The starting design was a nanobody of 118 residues, modelled against a DUF1801 domain-containing protein, of which the sequence shown may be a single domain.

Target sequence: MTDPRVEEYLAGLADLDARVLPRVQEVRSIVAELAPEAVESFSYGLVGWKLRRKPLLYVGGFARHVGLYATPSGHEAFAAELSQYKQGKGSVQLPLDRDLPTDLVRRIVAFRVEQVAGG

Starting nanobody: QVQLQESGGGLVQAGGSLRLSCAASAAIDSLDGMGWYRQAPGKERAAAAAAPLGGGGWAADSVKGRFTISRDNAKNTVYLQMNSLKPEDTAVYYCAALDFGDSFTEYWGQGTQVTVSS

The predicted pose of the binder on its target:
Amino acid sequence: MTDPRVEEYLAGLADLDARVLPRVQEVRSIVAELAPEAVESFSYGLVGWKLRRKPLLYVGGFARHVGLYATPSGHEAFAAELSQYKQGKGSVQLPLDRDLPTDLVRRIVAFRVEQVAGG
Amino acid sequence: QVQLQESGGGLVQAGGSLRLSCAASAAIDSLDGMGWYRQAPGKERAAAAAAPLGGGGWAADSVKGRFTISRDNAKNTVYLQMNSLKPEDTAVYYCAALDFGDSFTEYWGQGTQVTVSS
């Protein structure tokens, strides 16, 4: 079941830098591939997923970056590779002036899937 | 457990402004998302503005350009600045917080009434 707010949000990303929407869509594609049973929704200004009713991760588009929210433990698991990016408690800012680190994003999503499935 | 308390609602004429406050019982920079929701009479509760941790702010199309969410970490308070108010903005406004930790937890305030008269 897809939250209709996701489509509204994505439409609004067109008002930002042209690189934002494709990158958010790329993250959505990765989650759909790695967690096909995850339910996508819109909460707190972010596109998010739950797998087995547990939060998996969230993504958002901003003026100069894409934000990935993979929980504190997800962050810690990739701390060395994420050290080059600006970070919050459970978030990382992936700036638009560099390529989206697609392989790293895939590994983070896969790690979160294992955490949720194993929990 | 996080407790949220809204204040600042009231009656205001169309075109006016209000600033809502949401005091939190825990440090707001430890919460992954903060937001304001509203429920107009006979309508479902809908998101008005949100401030995910890590940057930026989001506002629904119906209030974009008029409402601004902000945080004051020193006071553990989230604000909603509402400008150019319209009668359609009349609703109960709720503060909400999200903790994305290893458990998904949502916290909600009790709500504060905003009434915009023409």

Residues are numbered sequentially along each chain, without an antibody numbering scheme. All structures and effects described here were computed, not measured, by predicting each complex and scoring its interface.

The nanobody met the target mainly through CDR2 and CDR3. Its A50, A96, L98 and E106 gathered around the target's loop residue Y44, with E106 also forming a hydrogen bond to it. In CDR2, P52 lay against target L46 and F62, and W58 against Y9 and F42. In CDR3, F100 rested on target L46, Y58 and Y69, F104 met P55, and D102 hydrogen-bonded to S73. Framework residue D61 sat near the like-charged target E8.

## Step 1: A97N+F100N

Two CDR3 residues became asparagine: A97, which only grazed target Y44, and F100, which lay on L46, Y58 and Y69. The variant ranked worse and could not be placed reliably on the target. Losing an aromatic ring from a hydrophobic patch is a plausible cause, although neither mutation was tested alone.

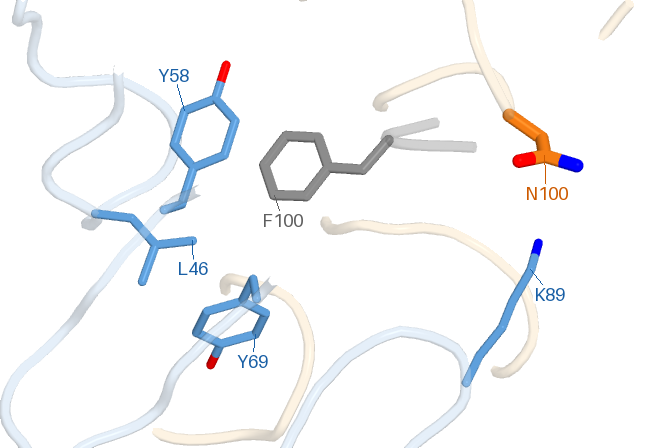
F100N overlaid on the earlier pose near L46, Y58, Y69 and K89, with the old side chain gray, the new one orange and target residues blue. Only one of the repeated predictions is pictured each time, with dashes for its possible hydrogen bonds; the text follows the consensus of the predictions, so the two can differ.

## Step 2: G56Y

Tyrosine replaced G56 in CDR2, which had no consistent contact with the target. The mutation was predicted to boost binding, and the variant became the working design. Y56 settled against target L16, F62 and A63, while the binder's W58 gained contact with R5. The ring probably covered nonpolar surface that glycine had left exposed.

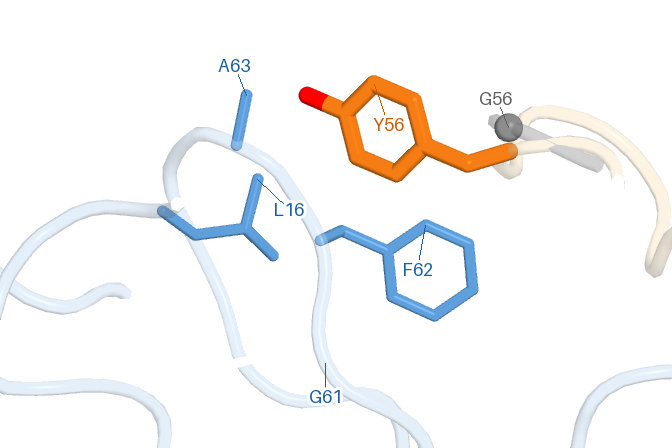
G56Y near target L16, G61, F62 and A63, with the old binder overlaid on the new pose.

## Step 3: M34V

M34 in CDR1, at the fringe of target Y44, was shortened to valine. The score was essentially unchanged, and the mutation was not retained. V34 was equally peripheral, and a new backbone hydrogen bond between binder D61 and target E8 brought no evident advantage.

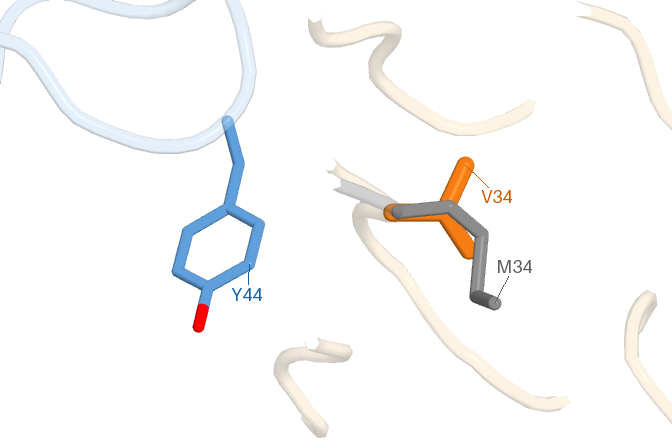
M34V beside target Y44.

## Step 4: P52R

Arginine was substituted for P52, which nestled against target G45, L46 and F62. This variant was inferior by the score. R52 kept L46 and F62 and hydrogen-bonded to Y69, and binder W58 gained contact with Y9, but the contacts from position 52 to G45 and from A96 to Y44 disappeared. A long, charged side chain may have been awkward in this close, largely nonpolar space.

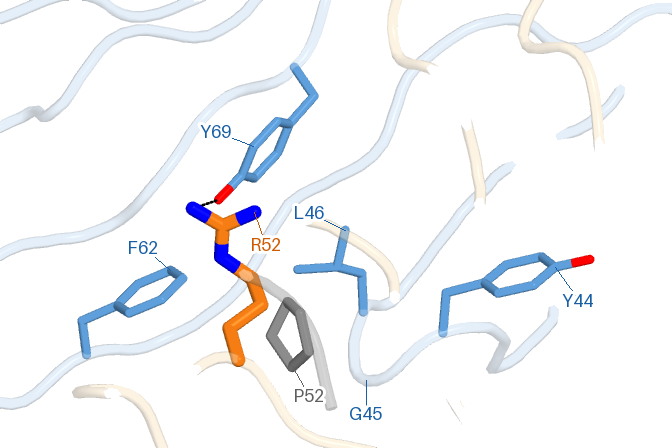
P52R among target Y44, G45, L46, F62 and Y69.

## Step 5: A50R

A50 in CDR2, whose methyl group rested on target Y44, was changed to arginine. The variant ranked far worse, and no dependable binding pose emerged. There was probably too little room beside the tyrosine for so large a residue.

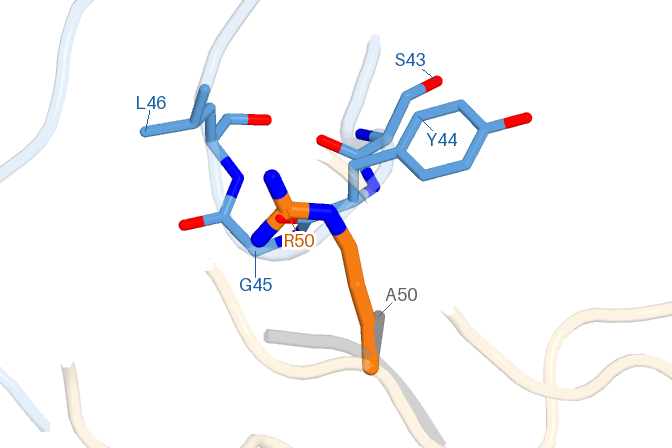
A50R overlaid on the earlier pose near target S43, Y44, G45 and L46.

## Step 6: A51R

The neighbouring A51, only marginally in contact with target Y44, was also tried as arginine. The mutation was expected to reduce affinity. R51 remained just as marginal, so the contacts did not explain the decline.

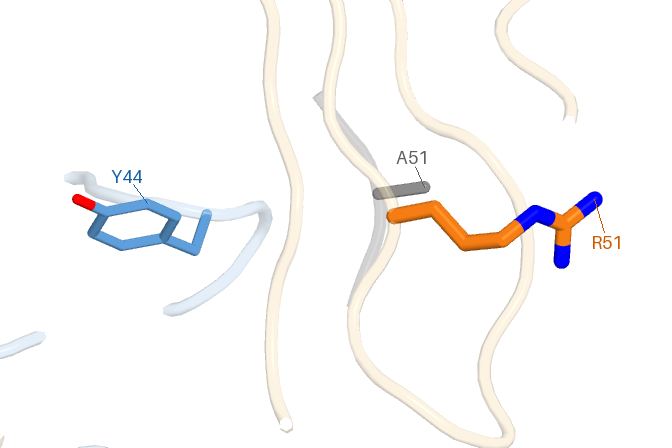
A51R beside target Y44.

## Step 7: M34W+L98W

Tryptophan replaced both M34, which brushed target Y44, and L98, which lay against Y44 and Y58. The pair was predicted to diminish binding. W34 made no lasting contact, and W98 kept only Y44. Although binder F100 gained Y44, both A50 and A96 lost it, and Y56 parted from target L16. The added bulk may have disturbed the fit around Y44, but the two contributions could not be separated.

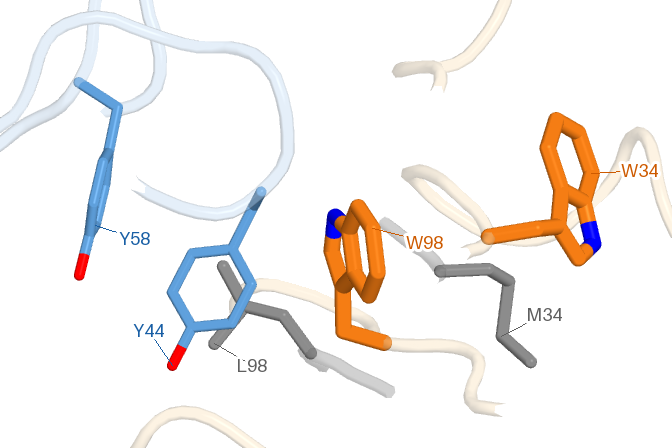
L98W and M34W with target Y44 and Y58.

## Step 8: P52L

Leucine took the place of P52 against target G45, L46 and F62. The result was far inferior by the score, with an uncertain placement of the nanobody. Since leucine is hydrophobic, size or shape seemed a likelier problem than polarity.

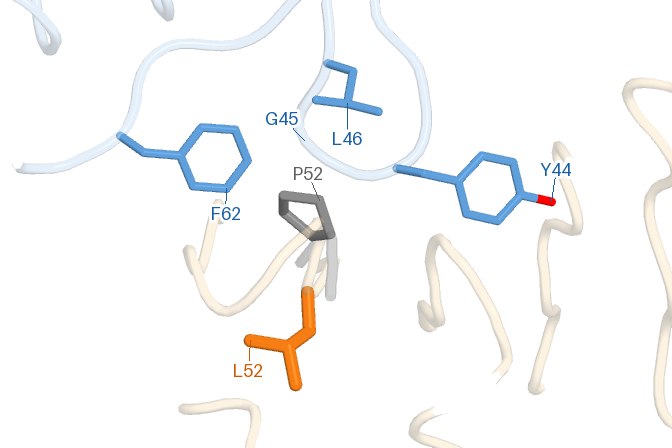
P52L overlaid on the earlier pose near target Y44, G45, L46 and F62.

## Step 9: G101T

G101 in CDR3, which lightly touched target T71 and P72, became threonine. Predicted binding stayed about the same, and the working design was kept. T101 merely skimmed P72, suggesting that the position tolerated a small side chain without making use of it.

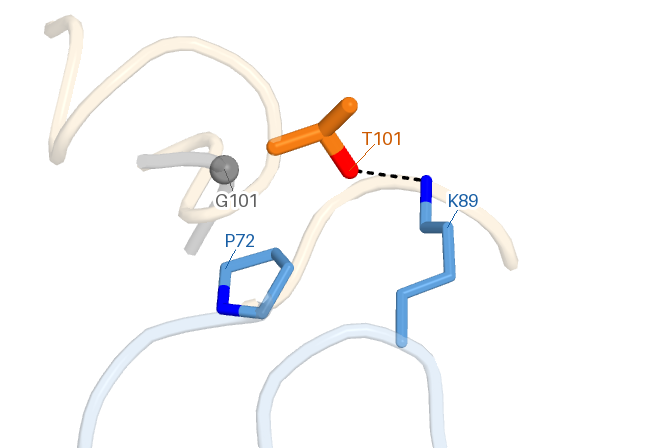
G101T near target P72 and K89.

## Step 10: P52I

P52, in its niche by target G45, L46 and F62, was next exchanged for isoleucine. The mutation was expected to reduce affinity sharply, and the prediction again gave no trustworthy pose. Both branched side chains apparently fitted poorly here. Arginine, though longer, may have fared less badly because its flexible chain could extend towards Y69.

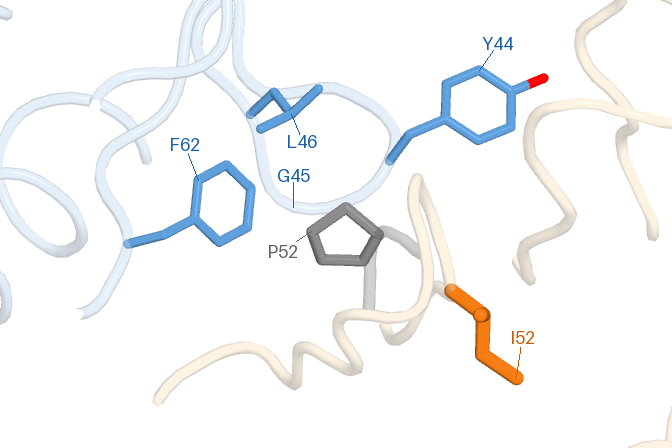
P52I with target Y44, G45, L46 and F62.

## Step 11: P52A+Y56I

Alanine replaced P52, which touched target G45, L46 and F62, while isoleucine replaced Y56, which touched L16, F62 and A63. The combination ranked better and became the working design. A52 retained L46 and F62, and I56 lay against L16 and the helical residues Y9, G12 and L13. Binder D32 also gained contact with target Y69, and W58 formed a hydrogen bond to E8. A compact residue at 52 and an aliphatic one facing the helix plausibly suited these surfaces, though neither could be credited alone.

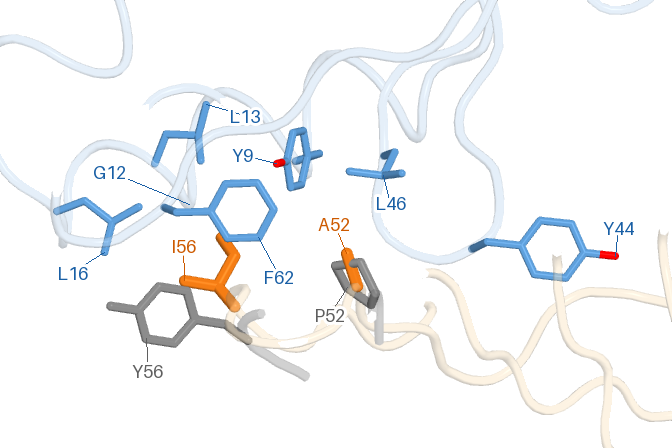
Y56I and P52A with target Y9, G12, L13, L16, Y44, L46 and F62.

## Step 12: D102W

D102 in CDR3 hydrogen-bonded to target T71 and to S73, including its backbone, and was mutated to tryptophan. The variant was inferior by the score. W102 leaned on P72 and S73 without those bonds, while binder D61 came into contact with E8. This polar site probably favoured a hydrogen-bond acceptor over a large ring.

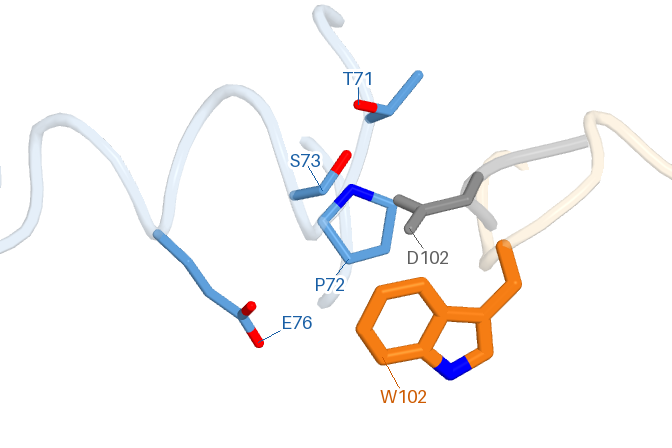
D102W near target T71, P72, S73 and E76.

## Step 13: L98V

L98, spanning target Y44 and Y58, was trimmed to valine. This was predicted to diminish binding. V98 reached Y44 but not Y58; binder D32 also lost Y69, and D102 lost its hydrogen bonds to S73. Leucine's extra length may have helped to seat CDR3 as a whole.

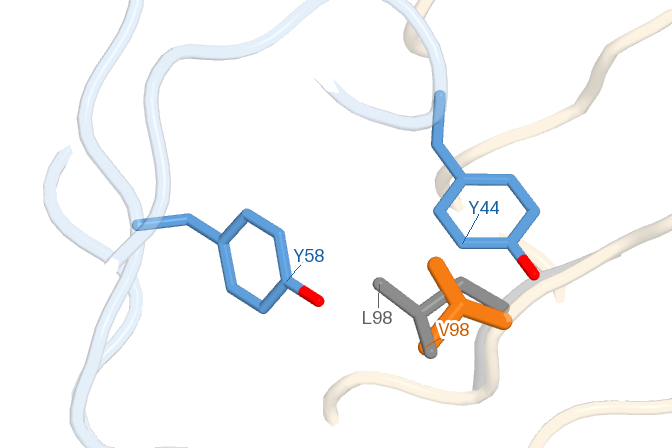
L98V with target Y44 and Y58.

## Step 14: L53K

Lysine was introduced at L53, a CDR2 residue in only glancing contact with target F62. The variant was superior by the score and was adopted as the working design. K53 was no more engaged than leucine had been, so the contacts offered no explanation for the gain.

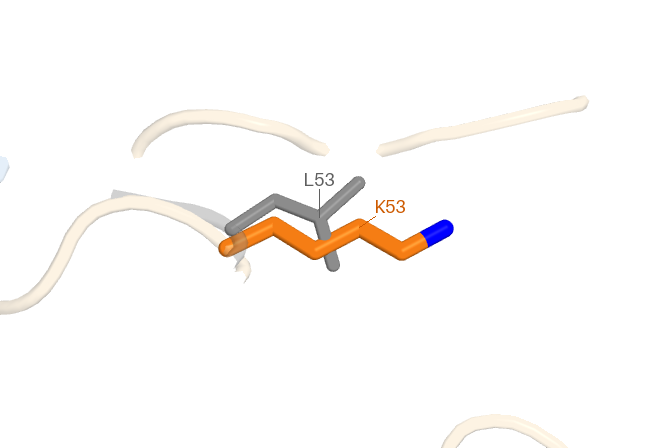
L53K, with no target residue close enough to be drawn.

## Step 15: M34V

M34, now at the edge of target Y44 and G45, was again changed to valine, this time in a design carrying A52, K53 and I56. The mutation was expected to enhance affinity and was carried forward. V34 touched the same residues just as faintly, leaving the cause unclear. The contrast with step 3 suggested that its effect depended on the surrounding sequence.

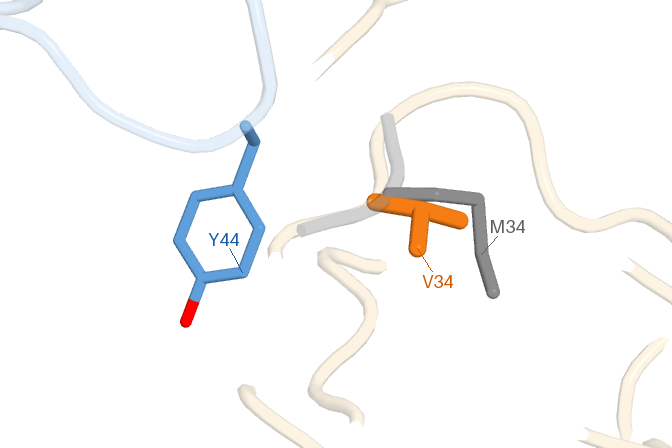
M34V next to target Y44.

## Step 16: L98R

Arginine replaced L98 at its contact with target Y44 and Y58. The variant ranked far worse. R98 stayed against Y44 and hydrogen-bonded to S43 and Y58, binder Y37 reached Y44, and A52 formed a backbone-to-backbone hydrogen bond with Y44, while F104 lost target L57. The new bonds probably failed to repay the cost of burying a charge among aromatic rings. Like the tryptophan and valine variants, this one lacked leucine's nonpolar contact with Y58.

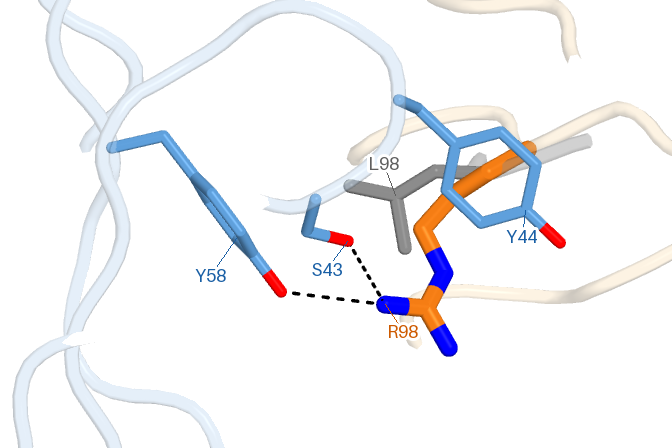
L98R with target S43, Y44 and Y58.

## Step 17: A50F+E106V

Phenylalanine replaced A50, which sat against target F42 and Y44, and valine replaced E106, which lay against Y44 and hydrogen-bonded to it. Together they were predicted to diminish binding greatly. F50 touched Y44 and G45 but no longer F42, V106 touched Y44 without the hydrogen bond, and binder A96 lost Y44. Crowding at position 50 would agree with step 5, but the missing bond may also have contributed.

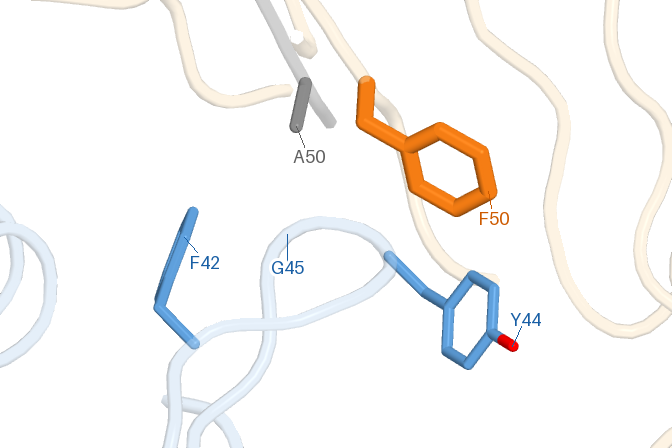
A50F with target F42, Y44 and G45.

## The resulting design and the target's preferences

The best design overall was that of step 15, which differed from the start by M34V+P52A+L53K+G56I. It ranked far better than the starting nanobody, and its interface was predicted with confidence.

Final nanobody: QVQLQESGGGLVQAGGSLRLSCAASAAIDSLDGVGWYRQAPGKERAAAAAAAKGGIGWAADSVKGRFTISRDNAKNTVYLQMNSLKPEDTAVYYCAALDFGDSFTEYWGQGTQVTVSS

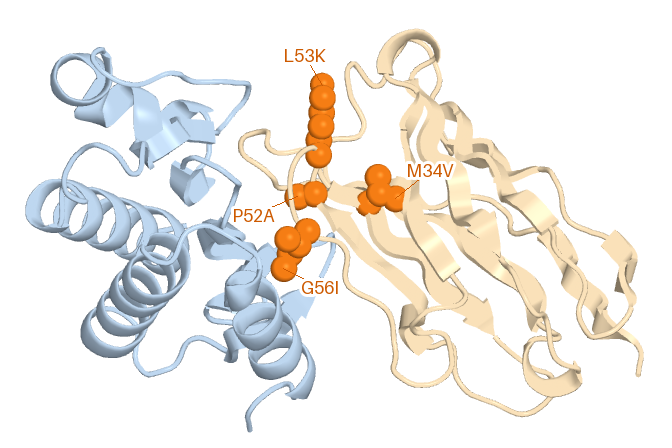
The final complex, with the target pale blue, the binder pale orange and side chains that differ from the start shown as orange spheres.

The predictions favoured a close fit around target Y44, supplied by the binder's small A50 and A96, the medium-sized aliphatic L98, which also reached Y58, and the hydrogen-bonding E106. In CDR2, they favoured a compact residue, alanine or proline, at 52 against target L46 and F62, and a hydrophobic one at 56, where isoleucine covered Y9, G12, L13 and L16. V34 and K53 were preferred in the final context, for reasons the contacts did not reveal.

Aromatic residues carried much of the remaining modelled interface: binder W58 on target R5 and F42, F100 on L46 and Y69, and F104 on P55, L57, Y58 and T71. Acidic residues complemented them, with D102 bonded to target S73 and D99 in a salt bridge with K89. Of these, only D102 was varied alone, and it was preferred to tryptophan.

The predictions argued against bulky residues at 50 and 52, arginine at 51, a shorter or charged residue at 98, and, less certainly, tryptophan at 98 or asparagine at 100. Additional hydrogen bonds did not compensate when they came with a poorer fit around target Y44, L46 and Y58.